# Fitting a nanobody to a YgiT-type zinc finger

A leucine sits just after the first cysteine of this target, a YgiT-type zinc finger domain-containing protein from Ignavibacteria. Several side chains of the starting nanobody gather around it, while the CDR3 loop pairs with a target strand and reaches a helix.

Target sequence: MECLKCYNDMYLHYVELKIEREDYNLELKKIPGYVCTECKETYIEEDEMSKIFETVEGLDKNINNIKQKKL

Starting nanobody: QVQLQESGGGLVQSGGSLRLSCAASRNIDSFTHFGWYRQAPGNQRELVASISSGGRTYYVDSVKGRFTISRDIAENTVYLQMNSLNPEDTAVYYCKGLIRFGSASVQYWGKGTQVTVSS

The predicted pose of the binder on its target:
């Protein structure tokens, strides 16, 4: 599979996913993904990412509820 | 959810033309890149052409001068114009899109459309 940025080969490996949100930062380790040998771009398949999206959505919702109730 | 759907495949004689379409369920401006890949029976899926959000295009050597990738933001669609087709172009053609998320990109695939070029 070729990288869409630099067109070099990508290899399957565990990657680190860093997500910056308004109210928190999240760092996920050992996510299965593809890494470009040259430009180091990281691709994660839709199936893996769907679980991560649910987690982030849950965090956003819970934090918003906390902020509403404290004042 | 993000969905990509290819269309425009079919049977065509050698020397003919086809235009493939990839319709996105989300605004195509939200994708950083689109690519067309193809897979012939018994082969690995291979890159054919790509386009970045800035409009930069890339083509593999075997299709340069014959294929053109483009996008239409108003129609939310990416196209692959295929001219001067030959039997070696016979494959299932797949659309792929990338959306940036944090330090990585999520890749989304269409279900594919068959292109068959007869001699």
């Amino acid at each position: 599979m070729e990288c869409l940025k630099c067109y070099n080969d990508m290899y399957l490996h565990y990657v680190e996913l860093k997500i910056e949100r308004e109210d928190y930062n999240l760092e996920l380790k050992k996510i299965p993904g593809y890494v470009c040998t040259e430009c180091k771009e990281t691709y994660i398949e839709e199936d893996e990412m769907s679980k991560i999206f649910e987690t982030v959505e849950g965090l956003d919702k819970n934090i918003n509820n906390i902020k509403q109730k404290k004042l | 959810q993000v969905q990509l759907q290819e269309s425009g495949g079919g049977l065509v004689q050698s020397g003919g033309s086809l235009r493939l379409s990839c319709a996105a369920s989300r605004n195509i401006d939200s994708f950083t890149h689109f690519g067309w890949y193809r897979q012939a029976p018994g082969n690995q899926r291979e890159l054919v052409a790509s386009i970045s959000s800035g409009g930069r295009t890339y083509y593999v050597d075997s299709v340069k001068g014959r294929f053109t990738i483009s996008r239409d933001i108003a129609e939310n669609t990416v196209y692959l114009q295929m001219n001067s087709l030959n039997p070696e172009d016979t494959a299932v053609y797949y659309c792929k899109g990338l959306i940036r998320f944090g330090s990585a990109s999520v890749q989304y695939w269409g279900k594919g459309t068959q292109v068959t070029v007869s001699s």

Every structure and binding effect here is a computer prediction, with nothing measured. Numbering runs sequentially along each chain, with no antibody scheme. Mutations are always in the nanobody, and each variant is compared with the baseline, the best design so far.

## 1. Y108S

Y108 in CDR3 rests against the target's helical E46. Would serine be a step backward? Yes, predicted binding worsens sharply. S108 hydrogen-bonds to E46, but the framework's bonds to target E2 disappear. A small polar group seems a poor substitute for the ring's broad surface.

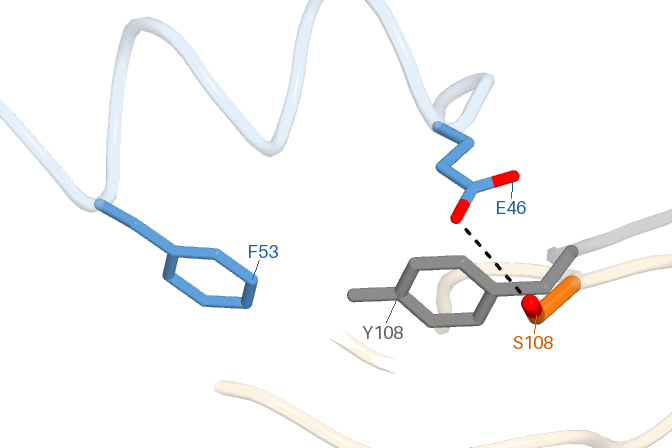
Y108S near target E46 and F53, with the old side chain gray, the new one orange and target residues blue. Only one of the repeated predictions is pictured each time, with dashes for its possible hydrogen bonds; the text counts only contacts that most of the models share.

## 2. F34L, R100Q and Y108D

Nanobody F34 grazes target L4, R100 forms a salt bridge with target E41, and Y108 lies against target E46. How do these mutations change affinity? They probably lower it greatly. L34 packs on L4, but the bridge is gone, D108 puts negative charge beside E46, and the pose shifts. Either charge change could contribute.

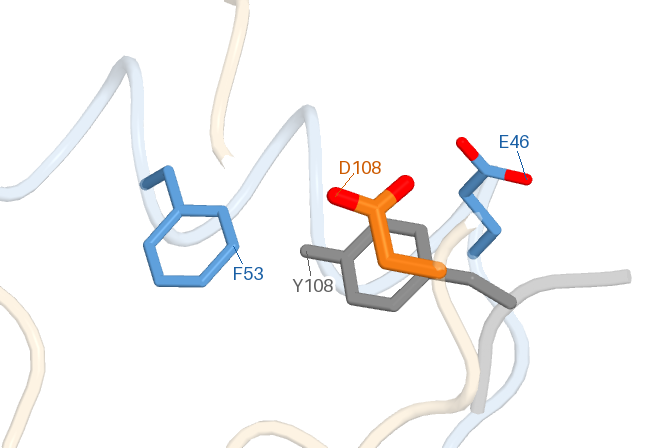
Y108D beside target E46 and F53.

## 3. F101Y

F101 in CDR3 sits on the target's hydrophobic I19, M49 and F53. With tyrosine here, does the binder become less sticky? No, it is predicted to be stickier, and F101Y joins the baseline. The ring keeps the same partners, while nanobody V106 and W109 gain contact with target E46. The loop may settle better, though the hydroxyl has no evident bonding partner.

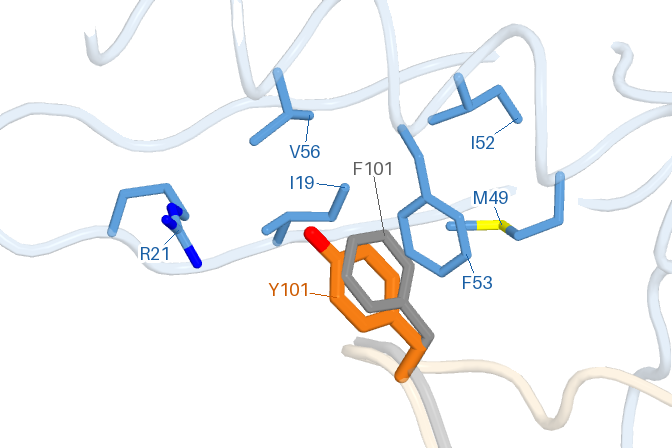
F101Y among target residues including I19, M49 and F53.

## 4. S103E, A104V and Q107M

Along CDR3, S103 hydrogen-bonds to target E16, K18 and T42, and A104 touches target I44. Q107 lies on target Y43 and hydrogen-bonds to E45. Would this trio set the binder back? No, the model sees a step forward, and all three are carried on.

E103 keeps only the backbone bond to T42. However, V104 spreads across target L17, T42, Y43 and I44, and M107 packs on Y34, Y43 and E45. Extra hydrophobic coverage plausibly outweighs the lost bonds, though no single mutation can take the credit.

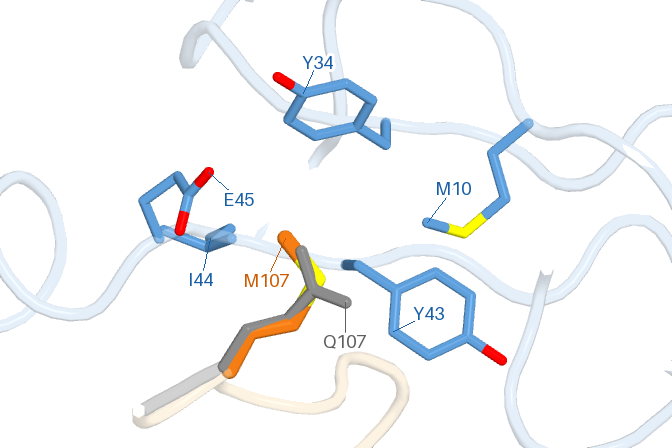
Q107M near target Y34, Y43 and E45.

## 5. S105Y and M107L

S105 pairs with the target strand, touches its Y43 and hydrogen-bonds to its K5. M107 covers target Y34, Y43 and E45. What happens to affinity? It probably falls. L107 keeps methionine's partners and Y105 adds packing on K5 and E41, but R100 loses its salt bridge to E41. The bulky ring may be intruding on that pair.

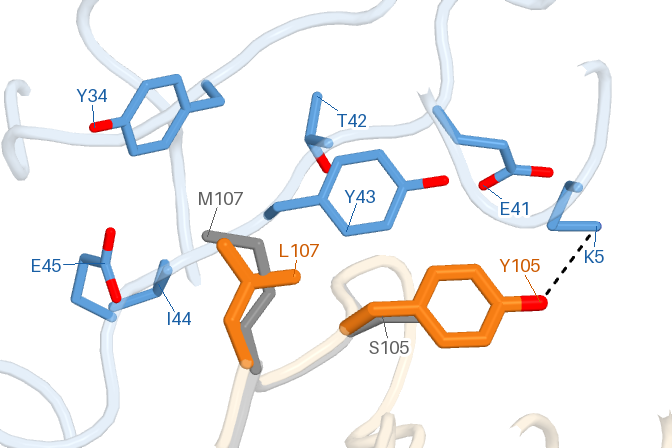
M107L and S105Y along target K5, Y34, E41 and Y43.

## 6. Y58H and M107Q

Y58 in CDR2 leans on target Y7, and M107 on target Y34, Y43 and E45. Does this variant stick less well? Yes, according to the prediction. H58 still meets Y7. Q107 regains its hydrogen bond to E45 but leaves Y34, and framework Y37 loses its hold on target E2 and L4. The polar bond may not repay the lost packing.

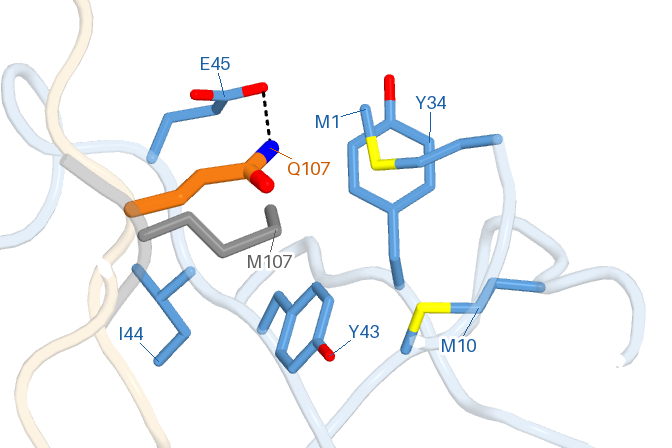
M107Q near target M1, Y34, Y43 and E45.

## 7. G35L, S50L and L98E

Nanobody G35 and S50 brush target L4, with S50 also near Y7, while L98 packs on target L4, K5 and Y43. Is this a step backward? Yes, a large one in the model, which finds no reliable binding arrangement. That leaves no contacts to inspect, but crowding around L4 and a charge in a greasy spot are both plausible causes.

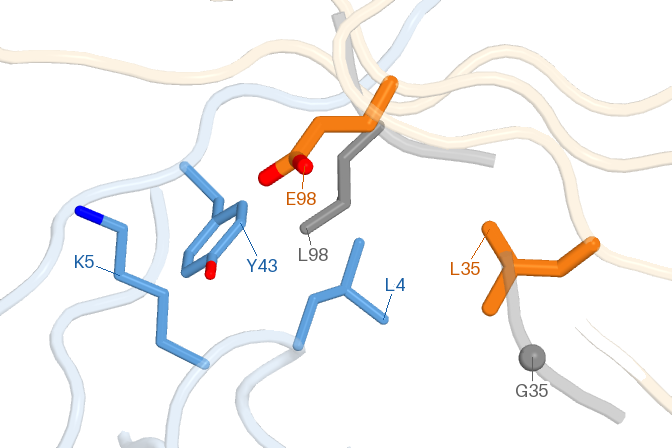
L98E and G35L near target L4, K5 and Y43.

## 8. K96Y and R100N

K96 lies against target L4, and R100 pairs with target E41 while sitting near the positive K5. Which way does affinity move? Probably down. Y96 keeps the L4 contact, but nanobody H33 loses it, and N100 only skims K5. The salt bridge may be worth more than relief from the neighboring like charge.

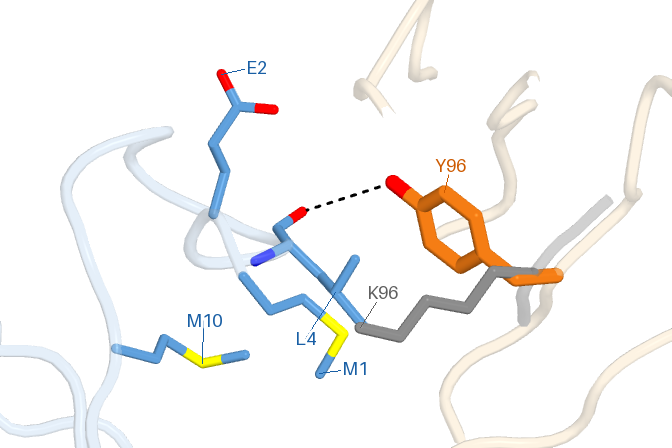
K96Y near target M1, E2, L4 and M10.

## 9. S105E and M107N

S105 hydrogen-bonds to target K5, and M107 reaches target Y34, Y43 and E45. Does the binder become less sticky? Yes, much less in the prediction. E105 forms a salt bridge with K5 but also approaches the target's negative E41. N107 bonds to E45 and gives up Y34. Repulsion and reduced packing may outweigh both new bonds.

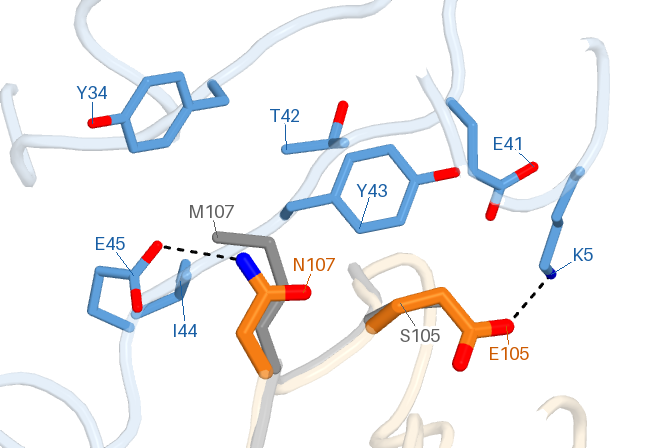
M107N and S105E near target K5, Y34, E41 and E45.

## 10. Y58H

Y58 packs against target Y7. Would histidine on its own be a step backward? No, the computed result is more like standing still, so the baseline keeps tyrosine. The smaller ring preserves the contact. This points to M107Q as the likelier source of the loss in variant 6.

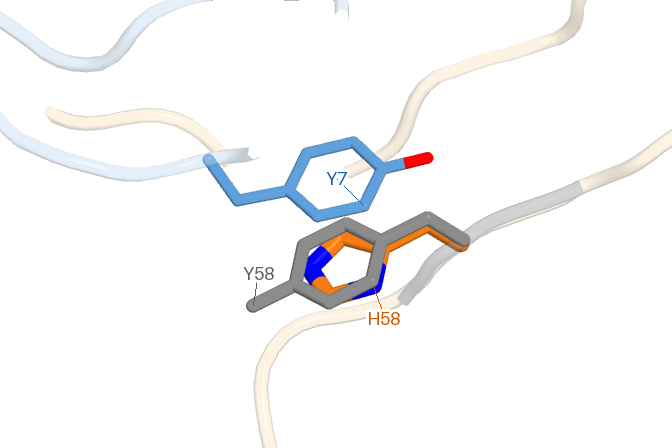
Y58H beside target Y7.

## 11. S50N and Y101L

S50 lightly contacts target L4 and Y7, while Y101 rests on target M49 and F53. How does affinity respond? It probably drops steeply. N50 adds hydrogen bonds to Y7 and the L4 backbone, and L101 keeps both helix partners, so the contacts alone don't explain it. Leucine may cover the patch less well than a ring, or asparagine may be costly to bury.

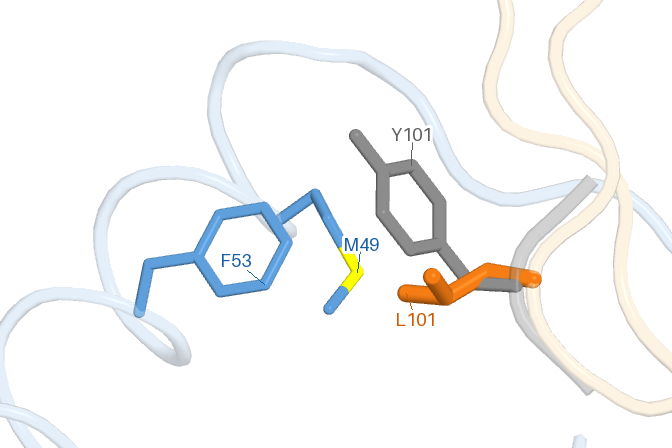
Y101L against target M49 and F53.

## 12. R100V and V104L

R100 bridges to target E41, and V104 nestles against target L17, T42, Y43 and I44. Is this variant less sticky? Yes, by a wide predicted margin. V100 cannot form the bridge, and L104 retains only L17 and I44. Besides the lost charge pair, shape may matter, since valine's branching close to the backbone suits a strand.

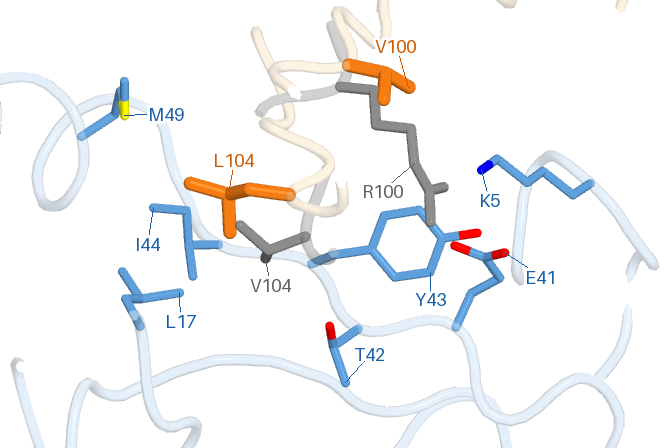
V104L and R100V near target L17, E41, T42 and I44.

## 13. K96R, L98Y and Y108L

K96 and L98 both touch target L4, with L98 also on K5 and Y43, and Y108 meets target E46. Would these swaps cost the binder ground? Yes, modelled binding worsens. R96 and Y98 add hydrogen bonds to the target backbone at E2 and L4, and L108 stays on E46. The contacts give no clear cause, though losing the ring at 108 echoes variant 1.

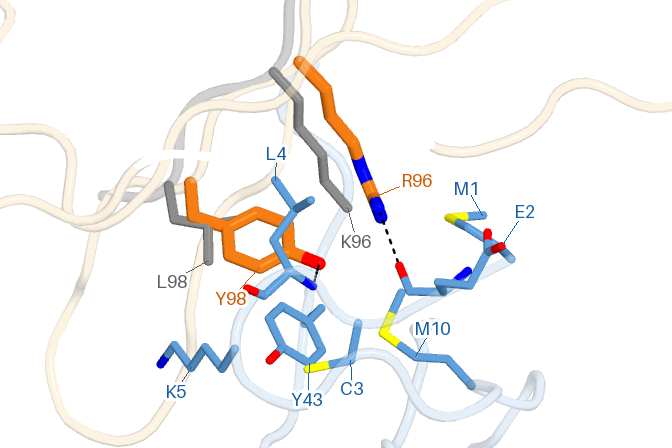
L98Y and K96R around target M1, E2, L4 and Y43.

## 14. R56G

R56 in CDR2 has no lasting contact with the target. What does glycine do to affinity? It probably leaves it unchanged, and the mutation is not kept. G56 makes no contact either, so the arginine appears to contribute little.

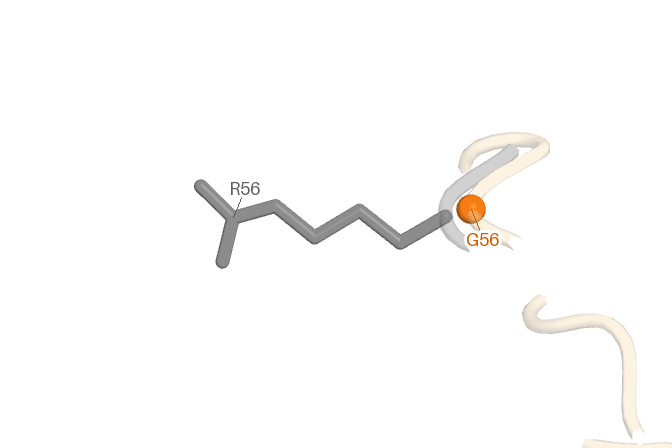
R56G, with no target residue close enough to draw.

## 15. S30D

S30 in CDR1 also sits clear of the target. Does aspartate make the binder less sticky? No, it is predicted to be about equally sticky, and the baseline stands. D30 finds no partner. Nanobody L98 and S105 lose touch with target K5, which suggests those contacts are minor.

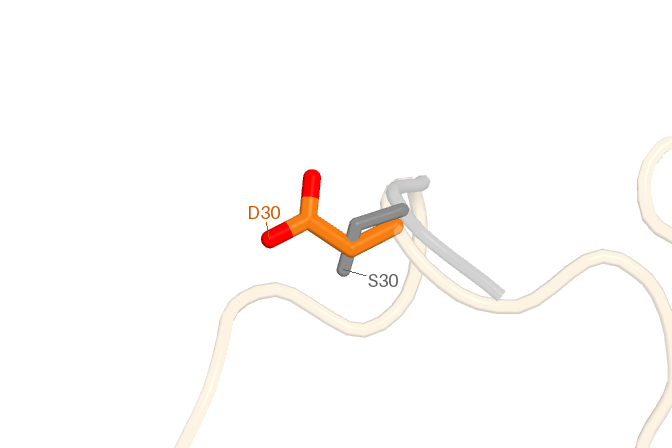
S30D, with no target residue near enough to show.

## 16. Y58L and L98Y

Y58 rests on target Y7, and L98 on target L4, K5 and Y43. Is this pair a step backward? Yes, predicted binding is far weaker. L58 still touches Y7, and Y98 again bonds to the L4 backbone while leaving K5. Tyrosine may be too large at 98, as could also be true in variant 13, or position 58 may need a ring.

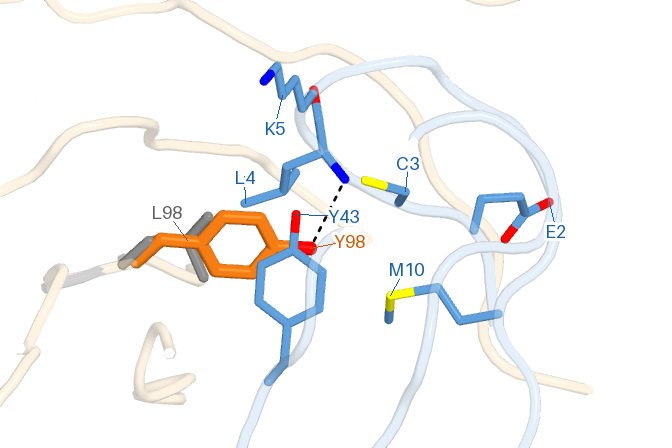
L98Y near target L4, K5 and Y43.

## 17. H33Y and V104Q

H33 in CDR1 packs on target L4 and K5, and V104 on target L17, T42, Y43 and I44. How does affinity change? It probably falls a long way, and the model cannot place the nanobody with confidence. A larger ring might crowd L4, or a polar amide might sit badly between L17 and I44.

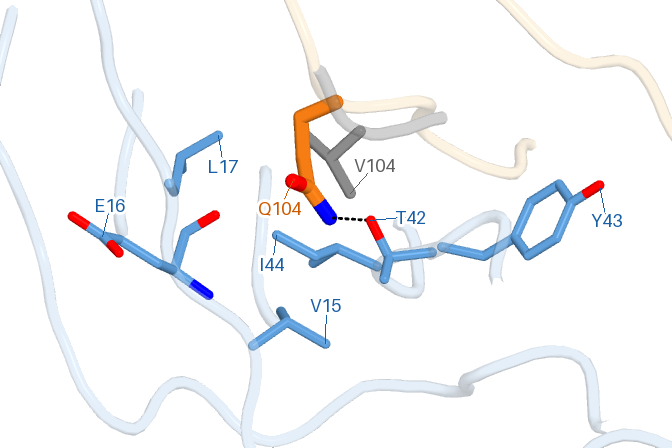
V104Q near target L17, T42, Y43 and I44.

## 18. K96I and V106I

K96 touches target L4, and V106 lies against E46 and M49 on the target helix. Does the binder lose stickiness? No, it is expected to gain some, and both mutations enter the baseline. I96 meets L4 without bringing a charge, I106 extends to target F53, and Y101 picks up target L17 and I19. Either isoleucine could be improving the hydrophobic fit.

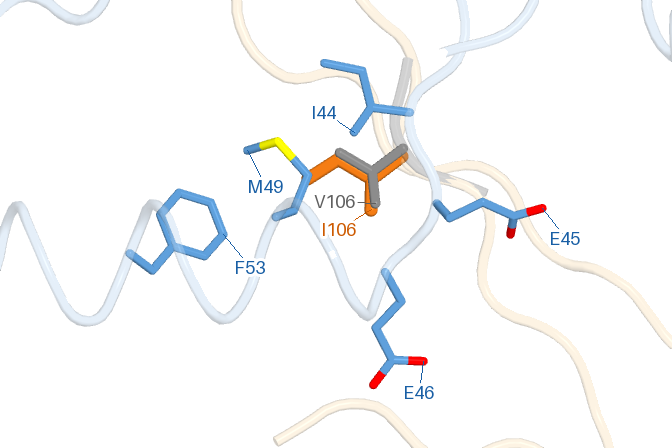
V106I near target E46, M49 and F53.

## 19. R56A, M107G and Y108K

R56 now skims target K5 and Y7, M107 covers target Y34, Y43 and E45, and Y108 lies on target E46. Would this be a step backward? Yes, a big one by prediction. A56 makes no steady contact, G107 keeps only backbone bonds, and K108 forms a salt bridge with E46. That bridge apparently cannot make up for removing the methionine and the ring.

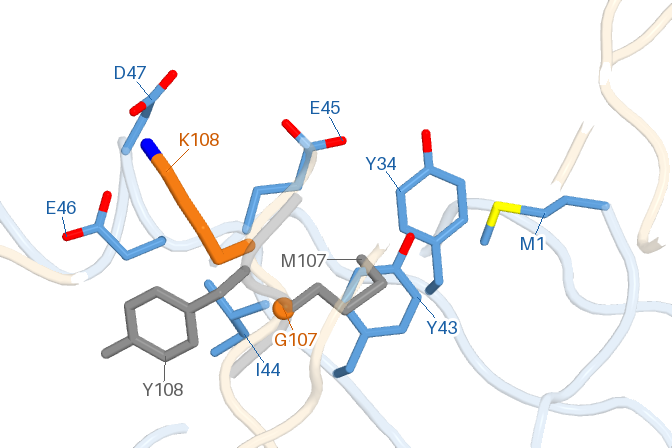
M107G and Y108K near target Y34, Y43, E45 and E46.

## The resulting nanobody

The best design is variant 18, which carries K96I, F101Y, S103E, A104V, V106I and Q107M, all in CDR3. It is predicted to bind far better than the start, with a confidently modelled interface.

Final sequence: QVQLQESGGGLVQSGGSLRLSCAASRNIDSFTHFGWYRQAPGNQRELVASISSGGRTYYVDSVKGRFTISRDIAENTVYLQMNSLNPEDTAVYYCIGLIRYGEVSIMYWGKGTQVTVSS

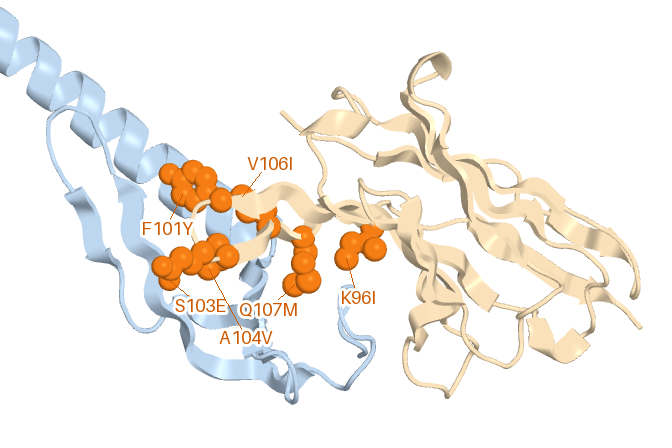
The final complex, with the target pale blue, the nanobody pale orange and side chains that differ from the start as orange spheres.

## What this target wants

The predictions favor a CDR3 that pairs its backbone with target T42, I44 and E46 and lines that strand with well-fitting hydrophobic side chains. That means valine at nanobody position 104 against target L17 and I44, isoleucine at 106 against M49 and F53, and methionine at 107 over Y34 and Y43. Tyrosine is preferred at 101, on the patch around target I19, M49 and F53, and at 108, against E46. Small S105 and positive R100 suit the area around target E41.

Around target L4, the models favor aliphatic I96 and L98 alongside the original H33, G35 and S50, with framework Y37 and L47 bonding to target E2. Position 58 accepts tyrosine or histidine against target Y7, and the single changes at 30 and 56 matter little.

The predictions argue against adding bulk around L4, removing R100, placing acids beside target E41 or E46, and trading packing for an extra hydrogen bond or salt bridge. Most of these lessons come from combined mutations, so the overall pattern is firmer than the verdict on any one position.